Designing a minibinder against a Patescibacteria ribosomal subunit interface protein

A tyrosine projecting from a helix is the landmark of this site, with a histidine one turn away, an exposed strand edge alongside and a loop tryptophan off to one side. The target is a ribosomal subunit interface protein from a Patescibacteria bacterium, and the binder was a 68-residue miniprotein. All structures and binding outcomes here were computed predictions, and none was measured.

Target sequence: MNIYFQTKSVEINQREKNFMAHRLYLFNTFFSWDTNAYIDIERTRPSHHGDDLYYVSIKIDDPQNQYFTEEYQENIRKAFDQAYRDMFRVVRSHRNKSRNLARRAGAKIKKLLKKRR

Starting binder: PTDDELREALRKASAKGSLSLEVFEPNEDGRFNAMVYVPDDDGDQIQYLAFHLLTAEQIEIIREAVAQ

Backbone model:
Amino acid sequence: MNIYFQTKSVEINQREKNFMAHRLYLFNTFFSWDTNAYIDIERTRPSHHGDDLYYVSIKIDDPQNQYFTEEYQENIRKAFDQAYRDMFRVVRSHRNKSRNLARRAGAKIKKLLKKRR
Amino acid sequence: PTDDELREALRKASAKGSLSLEVFEPNEDGRFNAMVYVPDDDGDQIQYLAFHLLTAEQIEIIREAVAQ
């Protein structure tokens, strides 16, 4: 997995990038070695607030599917943690559905080709 | 990856600057996970190569590329 960072209107030190890359590394077991992952981080300002909000998105380009999650939170760590948890849930859910569908279709073809689909 | 795919990825990454390597504890099968840190034009690390289930020989391929 190749992990890329982009930042807008915010500075992220190397320790913070390393932390996020290590967390995203856990997805490495679900994807091919050459899968691209993108972490976008932006400091934003809500029109009615004096406090900044932070945007984090995670995009993973799997050969068969594209996965994307995004969050707005009061700090980068919270936004990343939530976007990461959402990504983990989405990836696991889609993989389980795909495997179950393929397995059921295979077994169903053996029986239902004798009777019909 | 294959050894050739690994060498090619490392060749492309090393063209960007000096690499560094972090190797994690092996799994139950004796295979290794690793992170390669790739600098950008400013020397910041904005790209990371994450590998999993590498053999010890493949880890040595990475160590050689990093030591260049």
């Amino acid at each position: 997995m190749n992990i890329y960072f982009q930042t807008k209107s915010v500075e992220i030190n190397q320790r913070e990038k390393n932390f996020m890359a290590h967390r995203l590394y856990l997805f490495n077991t679900f994807f091919s070695w050459d899968t691209n992952a993108y972490i976008d981080i932006e400091r934003t300002r809500p029109s009615h607030h004096g406090d900044d909000l932070y945007y984090v998105s995670i995009k993973i380009d799997d050969p068969q599917n594209q996965y994307f999650t995004e969050e707005y939170q009061e700090n980068i760590r919270k936004a990343f943690d939530q976007a990461y948890r959402d990504m983990f849930r989405v990836v696991r859910s889609h993989r389980n559905k795909s495997r179950n569908l393929a397995r059921r279709a295979g077994a169903k073809i053996k029986k239902l080709l004798k009777k019909r689909r | 990856p294959t050894d050739d795919e690994l060498r090619e990825a490392l060749r492309k990454a090393s063209a960007k600057g000096s690499l560094s390597l972090e190797v994690f504890e092996p799994n139950e099968d004796g295979r290794f996970n690793a992170m390669v840190y790739v600098p950008d034009d400013d020397g910041d690390q904005i790209q990371y190569l994450a590998f999993h289930l590498l053999t010890a020989e493949q880890i040595e391929i990475i160590r050689e590329a990093v030591a260049q």

At the start, the binder's third strand paired with the target's N-terminal strand through backbone hydrogen bonds: Ile46 with target Phe5, Tyr48 with target Ile3, and Ala50 with target Met1. The binder's Phe24, Asn33 and Met35 surrounded the target's Tyr25, while its Pro1 and Glu5 rested on the target's Trp33. Every substitution below was made in the binder, on the best design so far.

1. Here's the takeaway for N33Y+Y48F: predicted binding deteriorated. The binder's Asn33, in the second strand, had hydrogen-bonded to target Tyr25. Its Tyr48 had lain against target Ile3, Phe5, Lys17, Asn18 and Ala21 and hydrogen-bonded to target Gln14 and Asn18. The mutant could not be placed reliably, so its contacts were unknown. Losing the hydroxyl at 48 or adding bulk at 33 could each have been responsible, and neither substitution was kept.

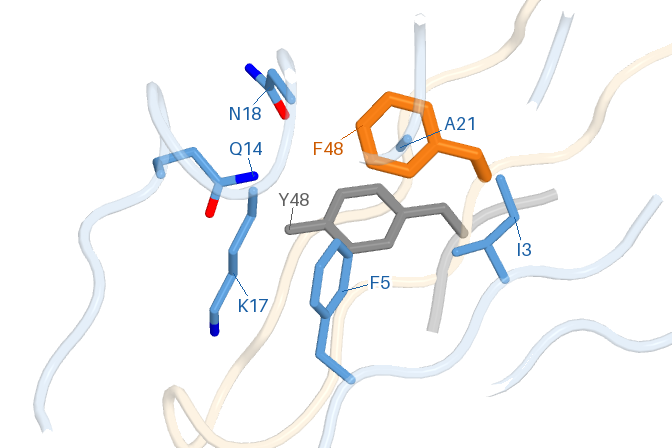
Y48F near target Ile3, Phe5, Gln14, Lys17, Asn18 and Ala21, with the old side chain gray, the new one orange and target residues blue. Each close-up shows one of several predicted models, with close polar atoms joined by dashes; the text follows the consensus of the predictions, so the two can differ.

2. Judged against the starting design, the Y37K+A50S mutant's predicted hold on the target was firmer. In the binder's second strand, Tyr37 had hydrogen-bonded to target His22, whereas Lys37 only grazed target Gln14 and Asn18. Ser50 kept the backbone pairing with target Met1, leaned on that residue instead of target Tyr25, and hydrogen-bonded to target Asn28, which alanine had reached only through a backbone bond. The binder's Ala9 also met target Trp33. The new hydroxyl was a plausible contributor, though this pair could not separate the two effects. Both were carried forward.

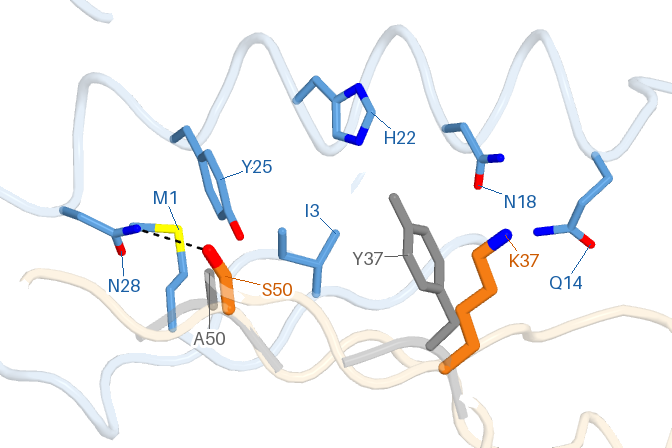
A50S and Y37K with target Met1, Ile3, Gln14, Asn18, His22, Tyr25 and Asn28.

3. When F24G was introduced, the predicted verdict for binding was improvement. The binder's Phe24, in a loop, had rested against target His22 and Tyr25, and glycine made no lasting contact at all. The contacts did not explain the gain, although glycine may have relaxed the loop or relieved crowding. F24G was kept.

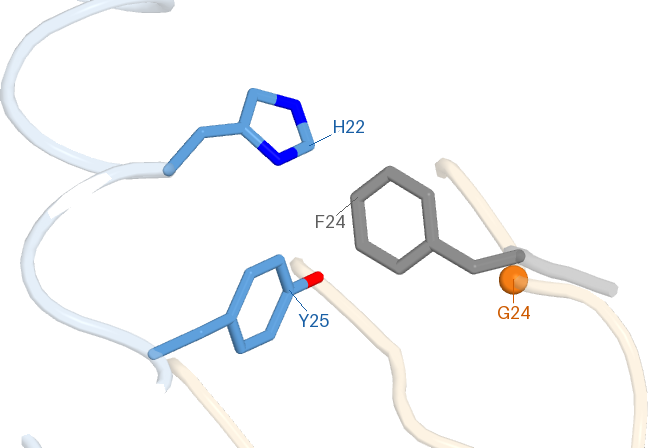
F24G with target His22 and Tyr25.

4. The E5V+I46F mutant was assessed next, and its predicted binding was far weaker than that of the best design so far. The binder's Glu5 had touched target Trp33 from the first helix, and its Ile46 had paired with the backbone of target Phe5. No dependable binding arrangement emerged. Valine is a poor helix former, and phenylalanine might have crowded the end of the strand pairing, but either could have been the cause. Both were dropped.

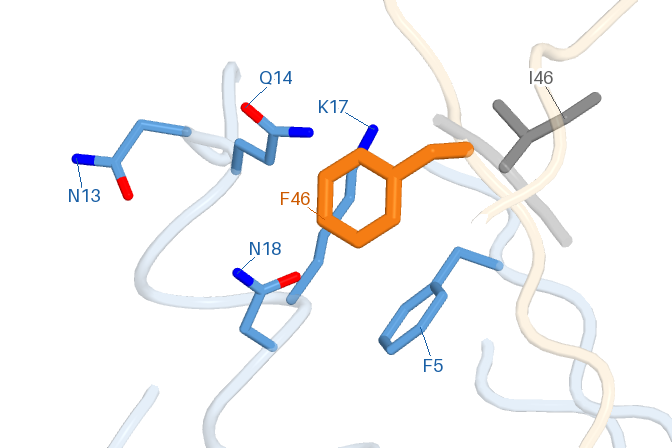
I46F, laid onto the earlier design's pose, with target Phe5, Asn13, Gln14, Lys17 and Asn18.

5. The takeaway for S50Y was that predicted binding deteriorated sharply. The binder's Ser50 had sat between target Met1 and Asn28, and with tyrosine there the complex could not be modelled with confidence. Tyrosine also has a hydroxyl, but at the far end of a large ring that probably did not fit this space. Serine stayed.

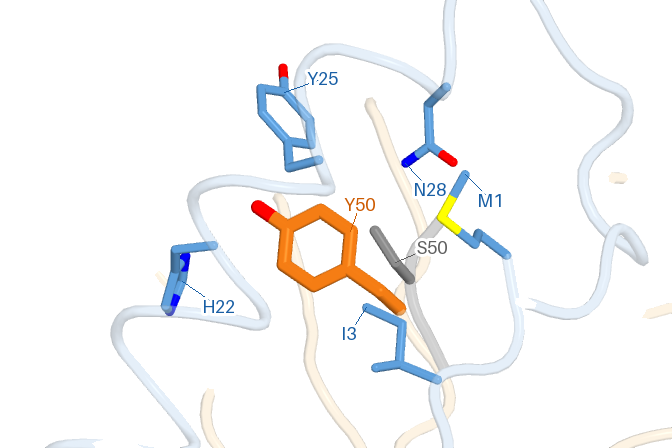
S50Y with target Met1, Ile3, His22, Tyr25 and Asn28.

6. Against the best design so far, the L49R mutant's modelled grip was looser. The binder's Leu49 had lain against target Asn2, and arginine formed a hydrogen bond to it. Binder residues 33, 34 and 50 gained contacts with target Tyr25, but Ile46 lost its backbone pairing with target Phe5 and Ser50 stopped leaning on target Met1. The new bond apparently did not pay for a shift along the paired strands, and arginine was discarded.

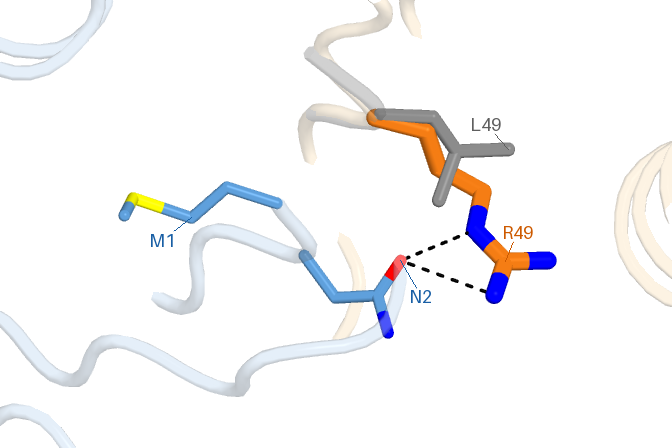
L49R with target Met1 and Asn2.

7. With Q45V in place, the computed verdict was better binding. In the binder loop leading into the third strand, valine did what glutamine had done, touching target Gln14 and keeping a backbone hydrogen bond with target Lys17. The binder's Met35 actually lost contact with target His22, so the contacts offered no explanation. Valine's liking for extended backbone shapes may have steadied the start of the strand. It was carried forward.

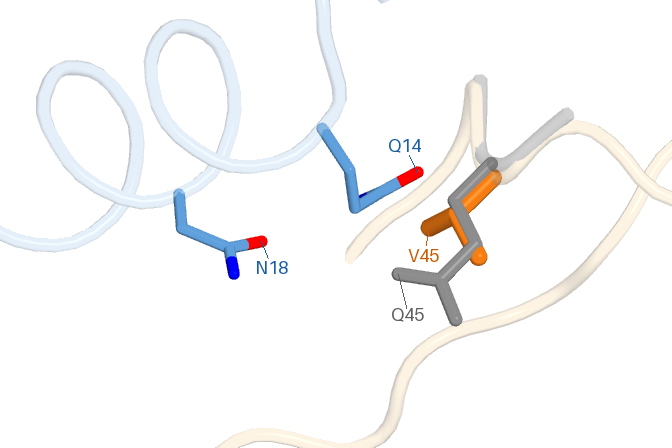
Q45V with target Gln14 and Asn18.

8. For the E28A+L49M+H52N mutant, predicted binding was stronger than that of the best design so far. The binder's loop position 28 stayed clear of the target, and Met49 only brushed target Met1 and Asn2. His52 had rested on target Asn28 and Thr29, while Asn52 both touched and hydrogen-bonded to Asn28, a natural match between amides. The binder's Gln47 gained a hydrogen bond to target Asn2, and its Ile46 lost the pairing with target Phe5. No single substitution could be credited, and all three were kept.

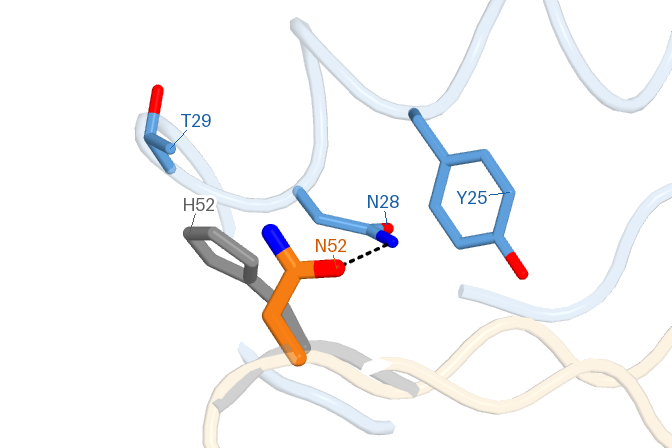
H52N with target Tyr25, Asn28 and Thr29.

9. Here's the takeaway for N33D: predicted binding held steady. By now the binder's Asn33 simply lay against target Tyr25, and aspartate did the same, while the binder's Ser50 picked up a contact with that ring. The two side chains are nearly identical in shape, which seemed to matter more here than charge. Asparagine remained.

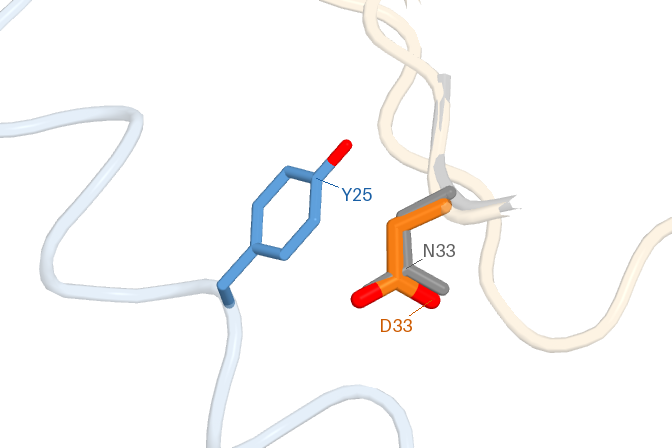
N33D with target Tyr25.

10. Compared with the best design so far, the F51I+N52D mutant's predicted hold was much looser. The binder's Phe51 had only skimmed target Tyr25, Asn28 and Trp33, and its Asn52 had hydrogen-bonded to target Asn28. The mutant found no convincing placement. Aspartate lacks asparagine's donor group, and the phenylalanine ring may have supported the binder's own fold, so both were suspects. Neither was kept.

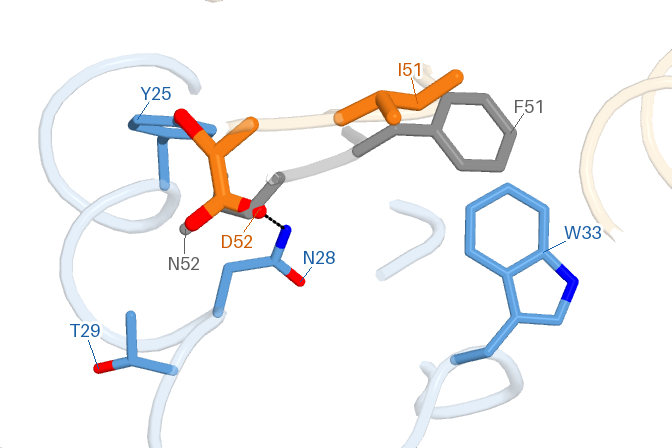
N52D and F51I with target Tyr25, Asn28, Thr29 and Trp33.

11. When M35P+S50L was introduced, the predicted verdict was severe impairment. The binder's Met35 had covered target Ala21 and Tyr25, with a backbone hydrogen bond to the latter, and proline lost all of this. Leu50 still paired with target Met1 but leaned on target Ile3 and Tyr25, with only a backbone bond to target Asn28. The binder's Asn52 gained contact with target Tyr25, but its Glu22 let go of target His22, Asp44 of target Lys17, and Val45 of target Gln14. Proline distorting the second strand, leucine crowding position 50, or both could have caused such widespread losses. The pair was discarded.

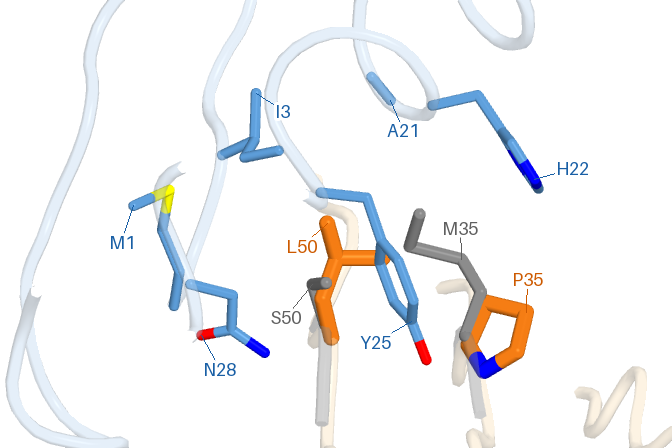
S50L and M35P with target Met1, Ile3, Ala21, His22, Tyr25 and Asn28.

12. The E5Q+M35K+M49Y mutant's computed binding was far weaker than that of the best design so far, and its position on the target was uncertain. It altered the binder's contact with target Trp33 at 5, its cover over target Ala21 and Tyr25 at 35, and a light touch on target Met1 and Asn2 at 49. Lysine put a charge where methionine had met a largely nonpolar surface, a reasonable suspect but not an isolated one. None was retained.

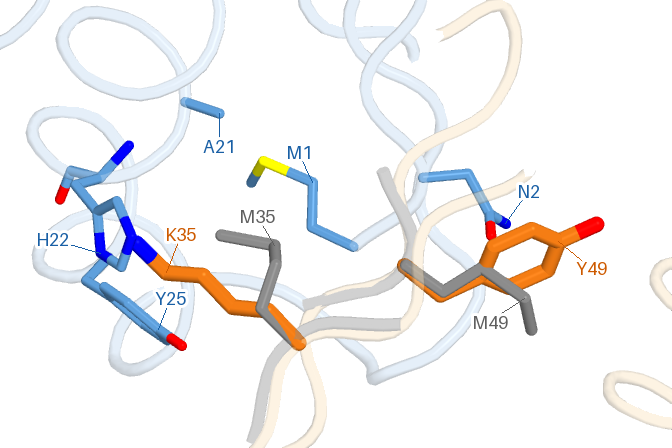
M35K and M49Y, laid onto the earlier design's pose, with target Met1, Asn2, Ala21, His22 and Tyr25.

13. For V23A, the takeaway was a steep decline in predicted binding. The binder's Val23, in the first strand, had no persistent contact with the target, yet the mutant yielded no trustworthy complex. Valine favors strands and fills more space than alanine, so it probably supported the sheet that presented the binding residues. It stayed.

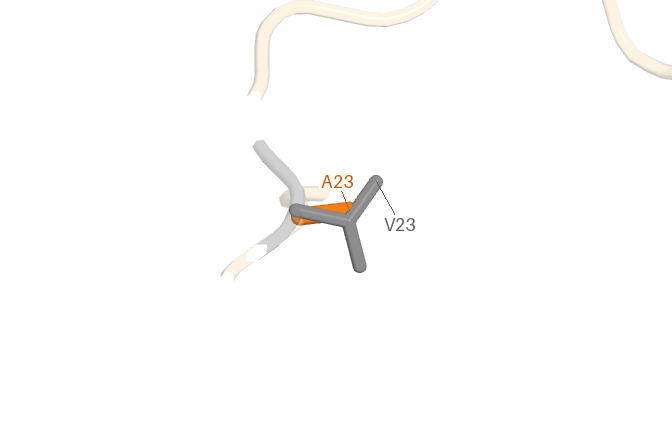
V23A, laid onto the earlier design's pose, with no target residue close enough to be drawn.

14. Judged against the best design so far, the S50A mutant's predicted hold was looser. The binder's Ala50 still paired with target Met1, but leaned on target Tyr25 instead and reached target Asn28 only through a backbone bond. Further contacts from the binder's Phe51 and Asn52 to target Tyr25 did not compensate. This reversion isolated the serine from the second mutant and suggested that its hydroxyl was worth having. Serine was retained.

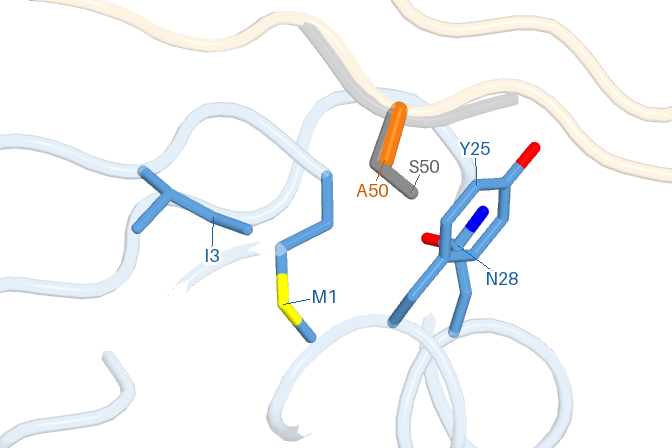
S50A with target Met1, Ile3, Tyr25 and Asn28.

15. With Q47E introduced, the modelled verdict was a large impairment. The binder's Gln47 had hydrogen-bonded to target Asn2 and Tyr4 and lain against the Tyr4 ring, and the mutant had no well-defined binding position. Glutamate keeps the shape but adds a charge and cannot donate a hydrogen bond, which suggested that this spot needed the neutral amide. Glutamine stayed.

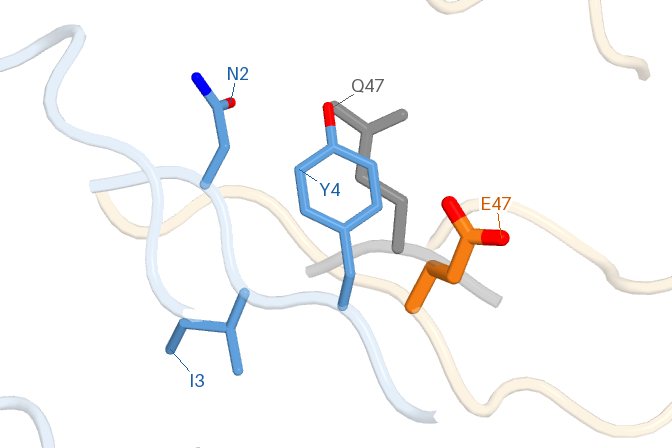
Q47E, laid onto the earlier design's pose, with target Asn2, Ile3 and Tyr4.

16. In the K16R+E22F+M49L mutant, predicted binding was much weaker than that of the best design so far. The binder's Lys16 had grazed target Tyr4, which arginine did not, and Leu49 brushed target Met1 and Asn2 as methionine had. Phe22 rested on target His22 without glutamate's hydrogen bond. The binder's Ile46 regained its pairing with target Phe5, but Ala34 and Met35 lost contacts with target Tyr25, and Ala9 left target Trp33. The change at 22 was the most visible of the three, though not proven responsible. All were dropped.

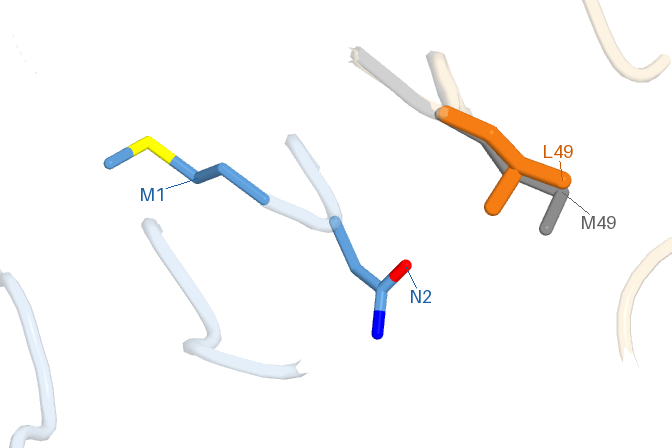
M49L with target Met1 and Asn2.

17. Here's the takeaway for P1A+E22L+N52S: predicted binding deteriorated badly, with no credible arrangement of the complex. The binder's Pro1 had touched target Trp33, its Glu22 had hydrogen-bonded to target His22, and its Asn52 to target Asn28. Leucine's side chain cannot form such a bond and serine's might have been too short, but the blame could not be assigned. None was kept.

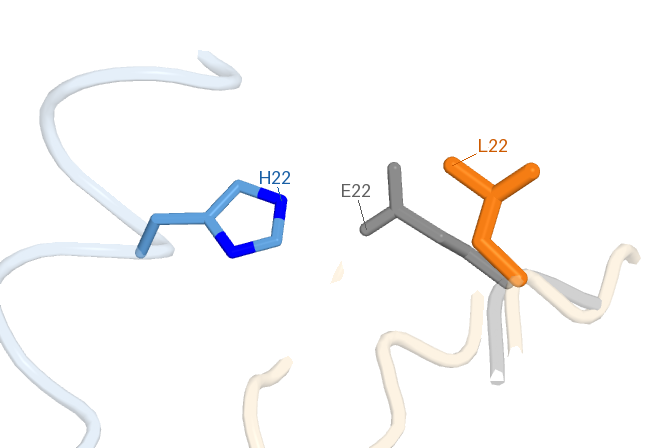
E22L, laid onto the earlier design's pose, with target His22.

The best design overall was the eighth mutant, carrying F24G+E28A+Y37K+Q45V+L49M+A50S+H52N. It was predicted to bind far better than the starting design, with a confidently modelled interface.

Final binder: PTDDELREALRKASAKGSLSLEVGEPNADGRFNAMVKVPDDDGDVIQYMSFNLLTAEQIEIIREAVAQ

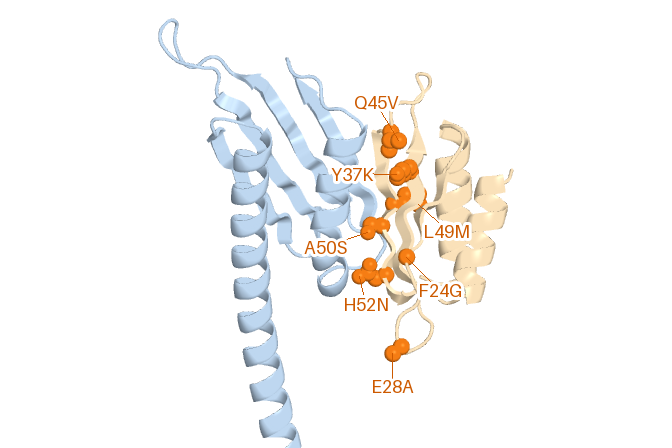
The whole final complex, with the target pale blue, the binder pale orange and the side chains that differ from the start as orange spheres.

The predictions favored a binder strand paired with the target's Met1 and Ile3, with well-matched side chains along it. On the binder, that meant a neutral amide at 47 for target Asn2 and Tyr4, and a small hydroxyl-bearing residue at 50 for target Asn28. The best design also had tyrosine at 48, between the target's strand and helix, and asparagine at 52, though neither was tested alone.

Around that strand, the favored binder had Asn33 (aspartate served equally well) and Met35 against target Tyr25, Glu22 bonded to target His22, and Asp44 in a salt bridge with target Lys17. Its Pro1, Glu5 and Ala9 lay against target Trp33. Glycine at binder position 24 and valine at 45 each helped without an evident gain in contacts.

The clearest things to avoid in the binder, by these predictions, were glutamate at 47, arginine at 49, a bulky ring or a missing hydroxyl at 50, and trimming Val23. Proline or lysine at 35 and nonpolar residues at 22 also appeared only in poor mutants, but always alongside other substitutions.